Biochemist: The target is a DUF3081 domain-containing protein from Bacillales.

Target sequence: MSSDHTLNMLETLKYYCDSQITQTFSTDKQQIISVCYLKNNQSFEITYTETNIKKNFRYIESAAEEIEKALRN

Starting minibinder sequence: NNAIEVPRKYDDNIIVSATFEQPKSDNLSIETILTEMIKKAKDLLKRLENAPESLDADLVRGLKIAARVFLAQ

Structure prediction before any mutation:
Amino acid sequence: MSSDHTLNMLETLKYYCDSQITQTFSTDKQQIISVCYLKNNQSFEITYTETNIKKNFRYIESAAEEIEKALRN
Amino acid sequence: NNAIEVPRKYDDNIIVSATFEQPKSDNLSIETILTEMIKKAKDLLKRLENAPESLDADLVRGLKIAARVFLAQ
């Protein structure tokens, strides 16, 4: 179950999607993922920074779950 | 750099940085590009001042700081 903090963050990206905001999550200067909302696709895009693998999620809860999964490692 | 970073603590070991991307074009003058960037930063700052309470307050505050720093240059 995703936290309210993660859901609120994703809502903020969607609310300001015209400004092309990207959130980058890091540990000890190692970037793990970045997240943005793609207005044209109506979806969140999560990029795994090391591999540049991209996953797209239309539903906010799915995006939040993936973010929290990625950060647990 | 085309991006302004505003790092903030997301969890004990996770730092989150917010960036917003600036317009770019090899065909446009530097003055035109800067004018569009200033307009976009002003528009974003205005929308951020009216942010709904349901949004991520830390992210909203970070974005305000980034926009104000850019506009102060």
């Amino acid at each position: 179950m995703s936290s309210d903090h993660t859901l609120n963050m994703l809502e903020t990206l969607k609310y300001y999607c015209d400004s092309q905001i990207t959130q980058t999550f890091s540990t000890d200067k190692q970037q793990i993922i970045s997240v943005c909302y793609l207005k044209n696709n109506q979806s969140f895009e999560i990029t795994y920074t090391e591999t540049n693998i991209k996953k797209n999620f239309r539903y906010i809860e799915s995006a939040a779950e993936e973010i929290e999964k990625a950060l647990r490692n | 750099n085309n991006a302004i970073e505003v790092p903030r603590k997301y969890d004990d070991n996770i730092i989150v940085s917010a960036t917003f991307e600036q317009p770019k074009s090899d065909n446009l003058s530097i003055e035109t590009i800067l004018t569009e960037m200033i307009k976009k930063a002003k528009d974003l700052l205005k929308r951020l001042e009216n942010a709904p309470e349901s949004l991520d307050a830390d992210l909203v505050r970070g974005l305000k700081i980034a926009a104000r720093v850019f506009l102060a240059q």

Structural biologist: All structures and binding outcomes here are computed predictions, not laboratory measurements.

Biochemist: The first round swaps R47I, in the binder's first helix. What happens?

Structural biologist: Predicted binding is reduced. R47 hydrogen-bonds to the backbone of target Y15, and both packs against target Y16 and bonds to it through its own backbone. Isoleucine keeps only the packing, and binder L44 also loses contact with target Y16 and S19. Arginine's long reach and polar tip probably help secure this helix, and it stays.

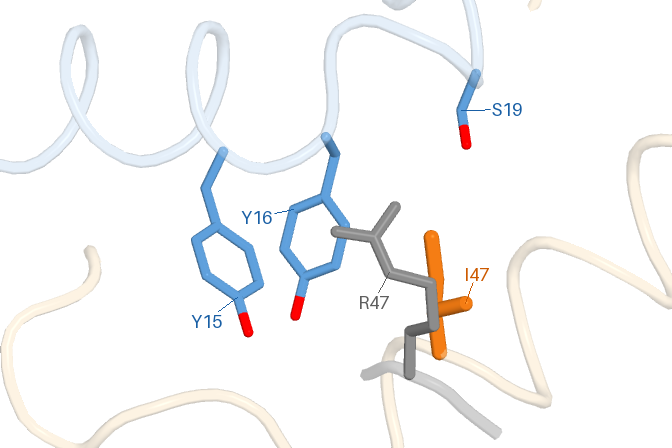
R47I beside target Y15, Y16 and S19, with the old side chain gray, the new one orange and target residues blue. Only one of the repeated predictions is pictured each time, with dashes for its possible hydrogen bonds; the description keeps to bonds found in a majority of the models.

Biochemist: What about A18T, in the binder's second strand?

Structural biologist: Predicted affinity increases. Alanine only grazes target T22 and Q23, whereas threonine hydrogen-bonds to Q23, and binder L59 gains packing against target M9. Threonine generally suits strands, and its hydroxyl plausibly gives the glutamine a polar partner. With A18T, this becomes the parent sequence, the basis for further swaps and comparisons.

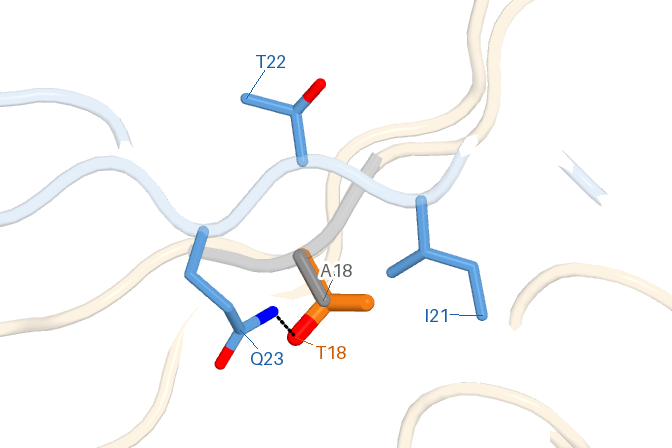
A18T with target I21, T22 and Q23.

Biochemist: How does S54T, in a binder loop, fare?

Structural biologist: Predicted binding is essentially unchanged. Both side chains merely brush target N8, so the added methyl group seems to have little to engage. Binder L59 loses its contact with target M9, at no evident cost. The parent sequence keeps serine.

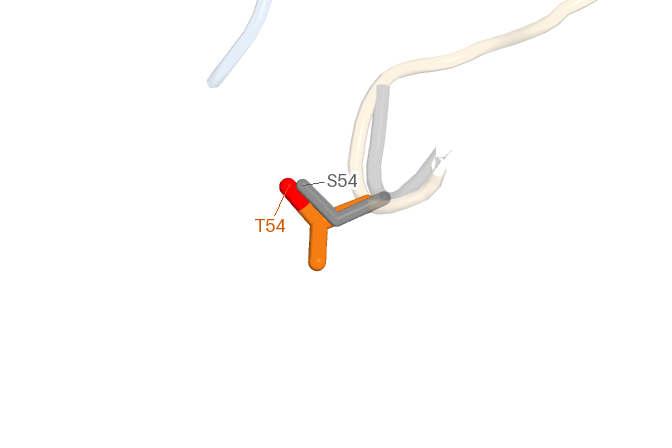
S54T, with no target residue near enough to be drawn.

Biochemist: And A51T, in the same loop?

Structural biologist: That design is predicted to bind worse. Threonine makes a hydrogen bond to target Y16, which alanine hardly reaches. However, binder Y10 loses its bond to the backbone of target T6, and binder D56 loses its bond to target H5. The local gain may come at the expense of the fit elsewhere, and A51 stays.

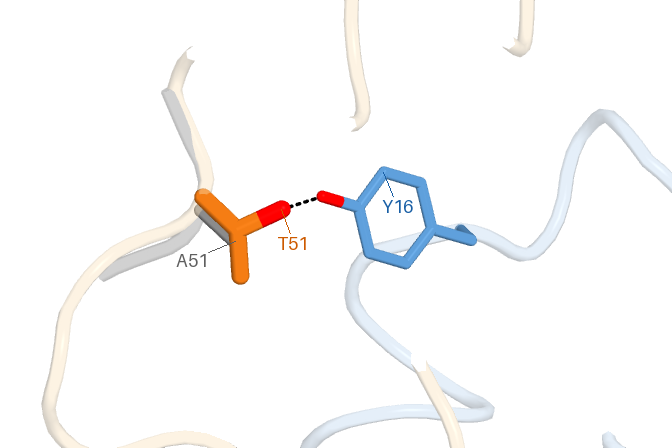
A51T next to target Y16.

Biochemist: What does R8Y do in the binder's first strand?

Structural biologist: Predicted binding is weaker, so R8 remains. Either residue hydrogen-bonds to target Q23. Binder T18 gains packing against Q23 while binder L59 loses target M9, but that same loss is tolerated with S54T. These contacts don't explain the decline.

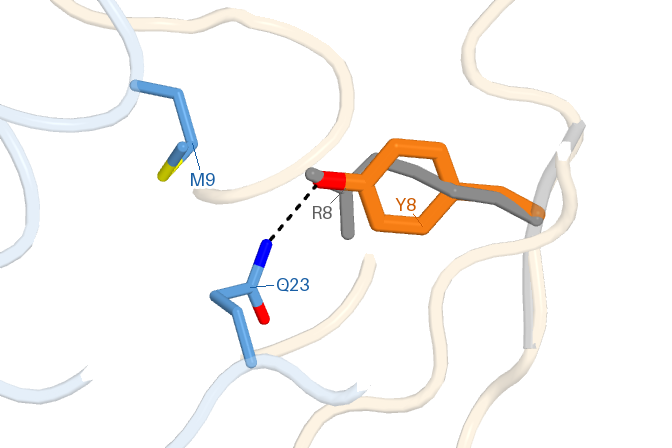
R8Y with target M9 and Q23.

Biochemist: Further along that strand, what about Y10I?

Structural biologist: Predicted affinity decreases. Y10 lies against target H5, F25 and L71 and hydrogen-bonds to the side chain and backbone of target T6. Isoleucine packs against target M1 and F25 but has no hydroxyl for those bonds. Binder R8 also lets go of target Q23, and binder L59 of target M9. Hydrophobic contact alone seems a poor substitute for tyrosine, which is kept.

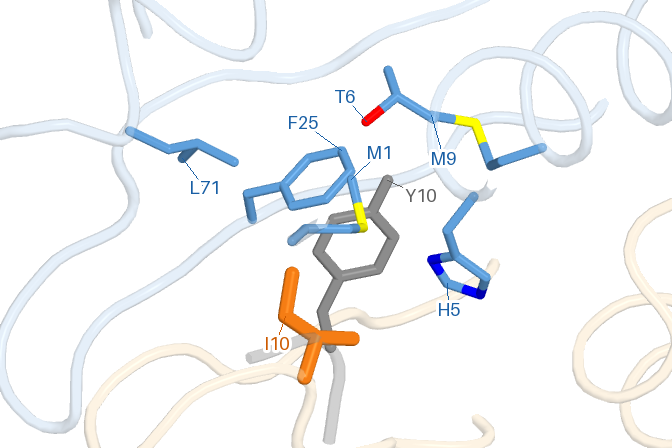
Y10I among target M1, H5, T6, M9, F25 and L71.

Biochemist: This round puts L44Y in the binder's first helix. What is the result?

Structural biologist: Predicted binding is greatly reduced. Leucine rests against target Y16 and S19, but tyrosine keeps only S19. The backbone bond between binder E21 and target Q20 disappears, as does binder L59's contact with target M9. The larger ring may fit badly enough to disturb the nearby strand pairing. L44 stays.

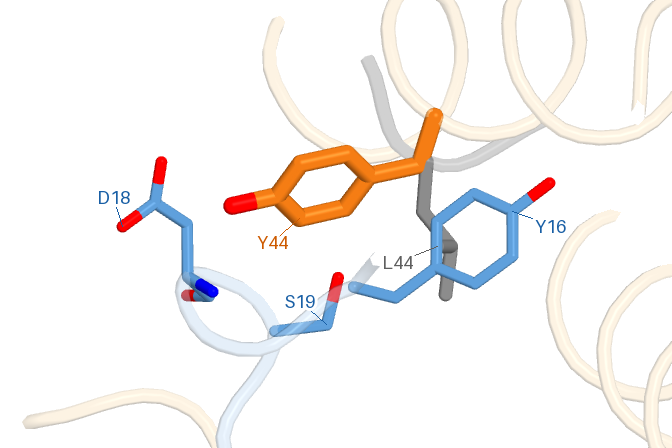
L44Y near target Y16, D18 and S19.

Biochemist: And L44R at the same position?

Structural biologist: It is also predicted to be very damaging, and is dropped. Arginine loses target Y16 and scarcely meets S19. Binder E21 shifts its backbone bond from target Q20 to S19, and binder T18 gains packing against target Q23, while bonds from binder R8 to Q23 and binder Y10 to the target T6 backbone break. Together, the L44 swaps suggest a site suited to a moderately sized, nonpolar side chain.

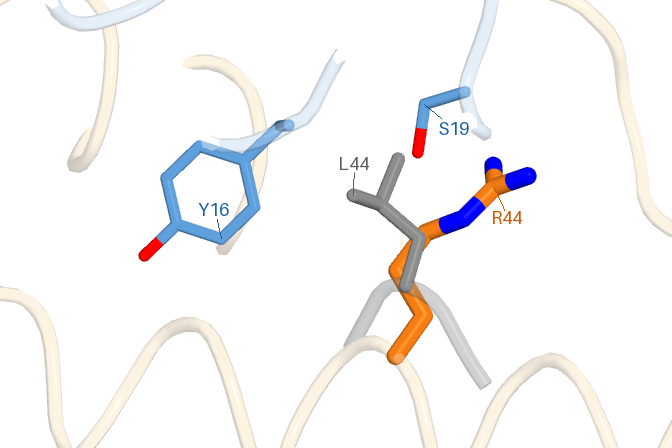
L44R beside target Y16 and S19.

Biochemist: What comes of V16S, in the binder's second strand?

Structural biologist: Predicted affinity decreases sharply. Valine covers target Q23 and F25, while serine reaches only F25. Binder Y10 also loses its bond to the target T6 backbone, and binder L59 its contact with target M9. Valine's branched, nonpolar shape probably supports both the strand and the packing across it, and the parent sequence retains it.

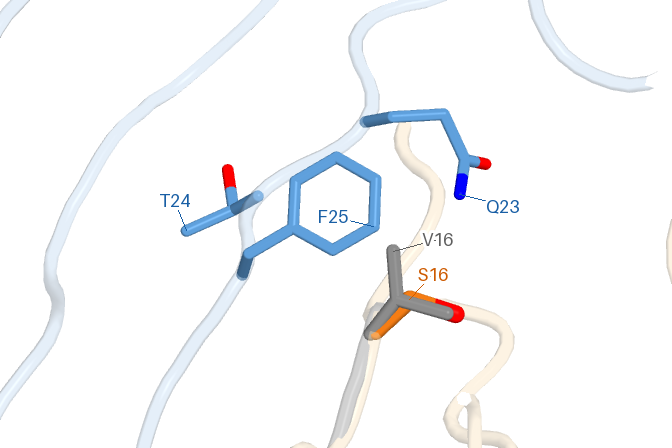
V16S alongside target Q23, T24 and F25.

Biochemist: How about F20Y, on that same strand?

Structural biologist: Predicted binding is improved. Phenylalanine contacts target I21, whereas tyrosine settles against target S19, and binder Y10 loses contact with target L71. A ring bearing a hydroxyl may suit the polar loop around S19 better, although no new hydrogen bond appears to confirm that. F20Y joins A18T in the parent sequence.

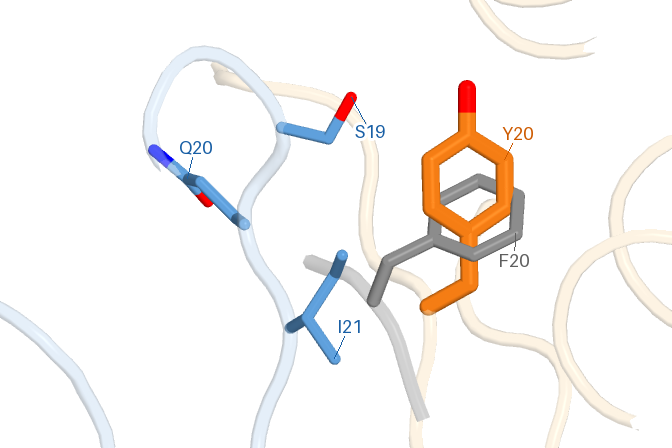
F20Y with target S19, Q20 and I21.

Biochemist: What happens with L63E, in the binder's second helix?

Structural biologist: The design is predicted to bind far worse. Leucine makes a hydrophobic contact with target I21. The glutamate variant cannot be placed reliably on the target, so its contacts are unknown, but burying a charge beside isoleucine would probably be costly. L63 is kept.

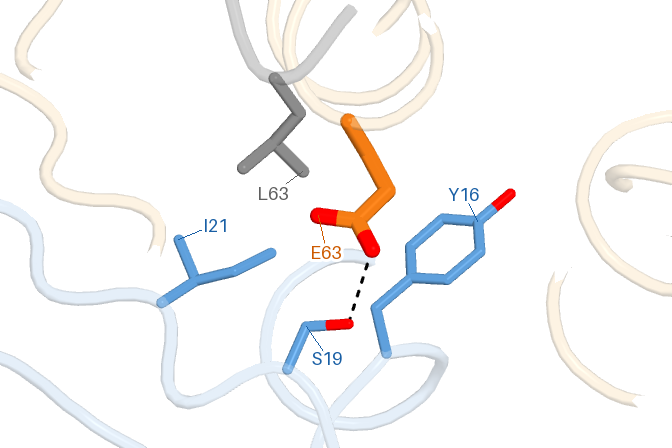
L63E with target Y16, S19 and I21.

Biochemist: And I15T, in the binder's second strand?

Structural biologist: That swap is predicted to be tolerated, with no clear gain, so it isn't carried forward. Both residues pair with target S26 through a hydrogen bond between backbones. That bond needs no particular side chain, and threonine's similar branching probably preserves the strand's shape.

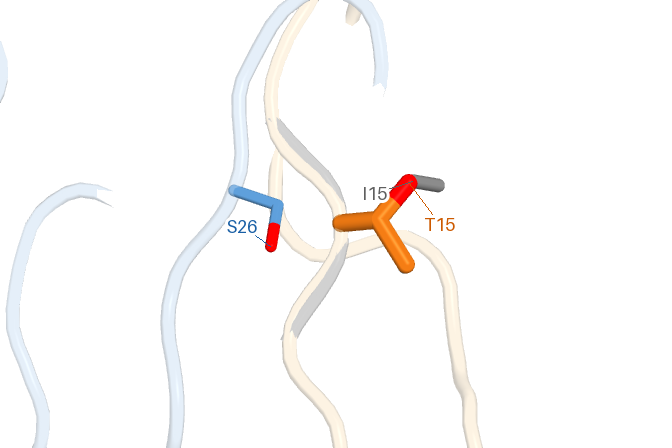
I15T next to target S26.

Biochemist: How does L44R fare now that the parent sequence carries F20Y?

Structural biologist: Predicted binding is again much weaker. Leucine's contact with target Y16 gives way to arginine packing against target S19. As before, binder T18 gains packing against target Q23, while binder R8 loses its bond to Q23 and binder Y10 its bond to the target T6 backbone. Touching S19 apparently cannot make up for these losses, and leucine stays.

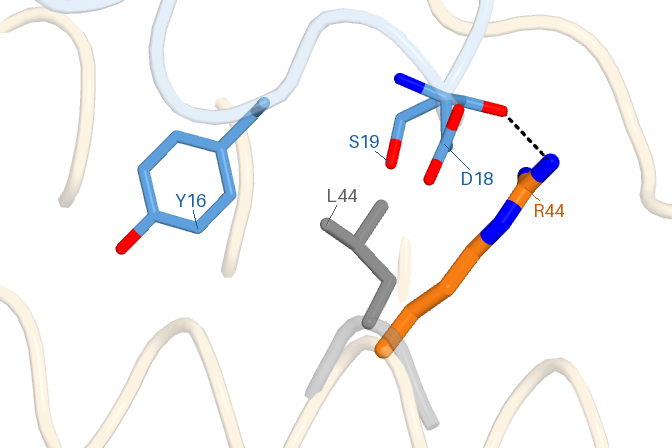
L44R near target Y16, D18 and S19.

Biochemist: What does V60I do in the binder's second helix?

Structural biologist: It leaves predicted binding about the same. Valine sits at the fringe of target T12 and Y16, and the longer isoleucine reaches T12 to pack against it. There seems to be room for the extra carbon but little reward, so V60 remains.

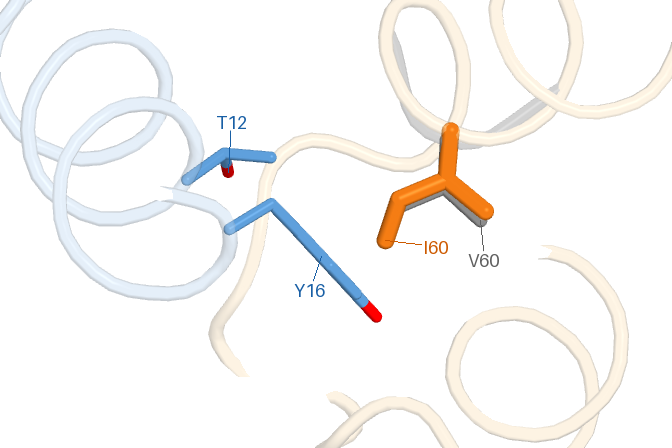
V60I with target T12 and Y16.

Biochemist: What about N13G, in the loop between the binder's first and second strands?

Structural biologist: Predicted affinity is effectively unchanged. Asparagine skims target S26, T27 and D28, and glycine just S26 and T27. Elsewhere, binder K9 gains a salt bridge with target D28, binder D12 bonds to the backbone of target M1, and binder L59 meets target L13. Meanwhile, binder R8 and Y10 lose their bonds to target Q23 and T6, respectively. Gains and losses may cancel, and N13 is retained.

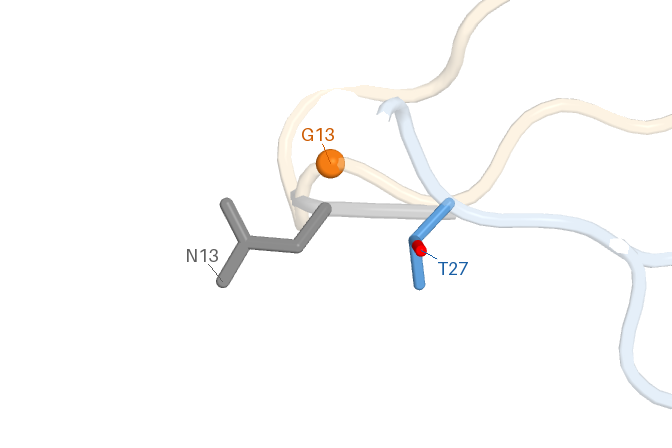
N13G beside target T27.

Biochemist: Returning to the binder's first strand, what is the effect of Y10S?

Structural biologist: Predicted binding is severely reduced. Serine gives up the ring's packing against target H5 and F25 and the bonds to target T6, leaving a glancing contact with target M1. Binder R8 and V16 lose target Q23, and binder I14 loses target L71, though the backbone of binder S54 gains a bond to target N8. A hydroxyl seems of little use without the ring's bulk and reach. Y10 stays.

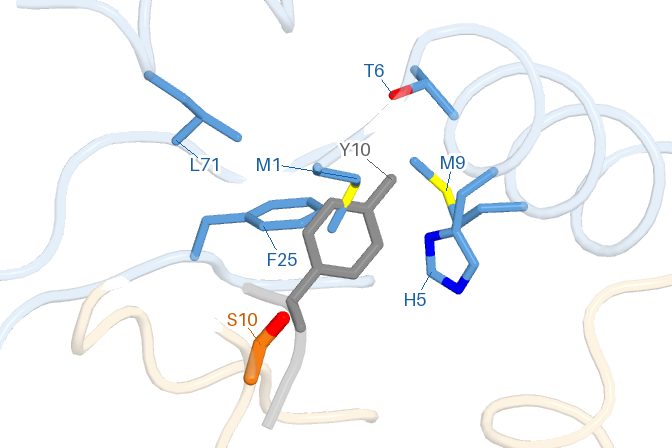
Y10S among target M1, H5, T6, M9, F25 and L71.

Biochemist: And E21D, in the binder's second strand?

Structural biologist: It is predicted to be damaging, so glutamate is kept. Both residues carry a negative charge and make the same backbone bond with target Q20. The contacts leave it unclear why the shorter side chain does worse.

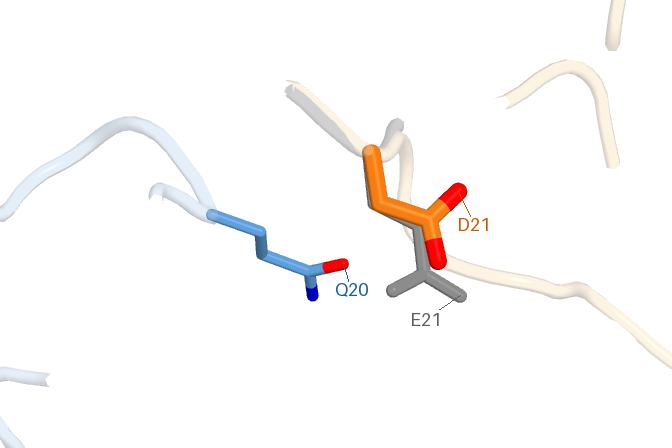
E21D next to target Q20.

Biochemist: What happens with D56P, in the loop before the binder's second helix?

Structural biologist: Predicted affinity decreases steeply. D56 hydrogen-bonds to target H5, nestles against target N8 and M9, and bonds through its backbone to target T12. The proline variant has no trustworthy modelled placement. Proline lacks both a carboxylate and a backbone amide hydrogen, and it constrains the chain, any of which could matter. D56 stays.

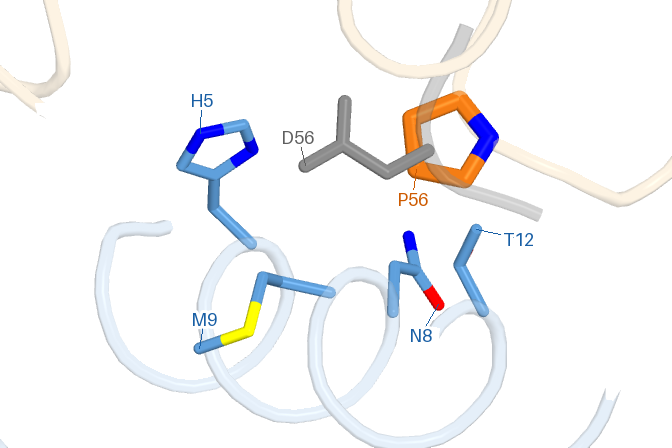
D56P with target H5, N8, M9 and T12.

Biochemist: Which design comes out best overall?

Structural biologist: The one carrying A18T+F20Y. It is predicted to bind far better than the starting design, and its interface is modelled with confidence.

Final sequence: NNAIEVPRKYDDNIIVSTTYEQPKSDNLSIETILTEMIKKAKDLLKRLENAPESLDADLVRGLKIAARVFLAQ

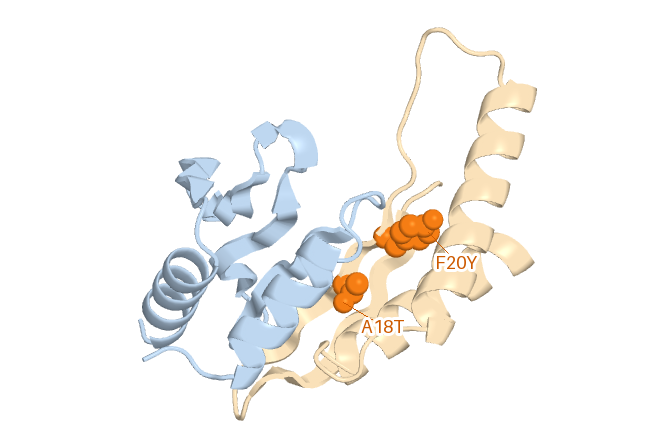
The final complex, with the target pale blue, the binder pale orange and the A18T+F20Y side chains as orange spheres.

Biochemist: So what does this target want from a binder?

Structural biologist: The predictions favor a binder strand whose backbone at I15, S17, T19 and E21 pairs with target S26, T24, T22 and Q20. Along it, they favor a branched, nonpolar V16 against target Q23 and F25, a hydrogen-bonding T18 for Q23, and Y20 against target S19. Nearby, binder Y10 supplies both a ring for target H5 and F25 and a hydroxyl for target T6.

They also favor leucines at binder positions 44 and 63, against target Y16 and I21, with binder R47 bonding to target Y15 and Y16, and binder D56 to target H5 and T12. Binder I14, L48, P52, L55 and L59 add nonpolar packing, though no swap tests them.

Similar side chains at binder positions 15, 54 and 60, or glycine at 13, make little predicted difference, while R8Y, Y10I, E21D, R47I and A51T reduce predicted binding. Above all, the predictions argue against shrinking binder Y10 or V16 to serine, putting tyrosine or arginine at 44, placing a negative charge at 63, or introducing proline at 56.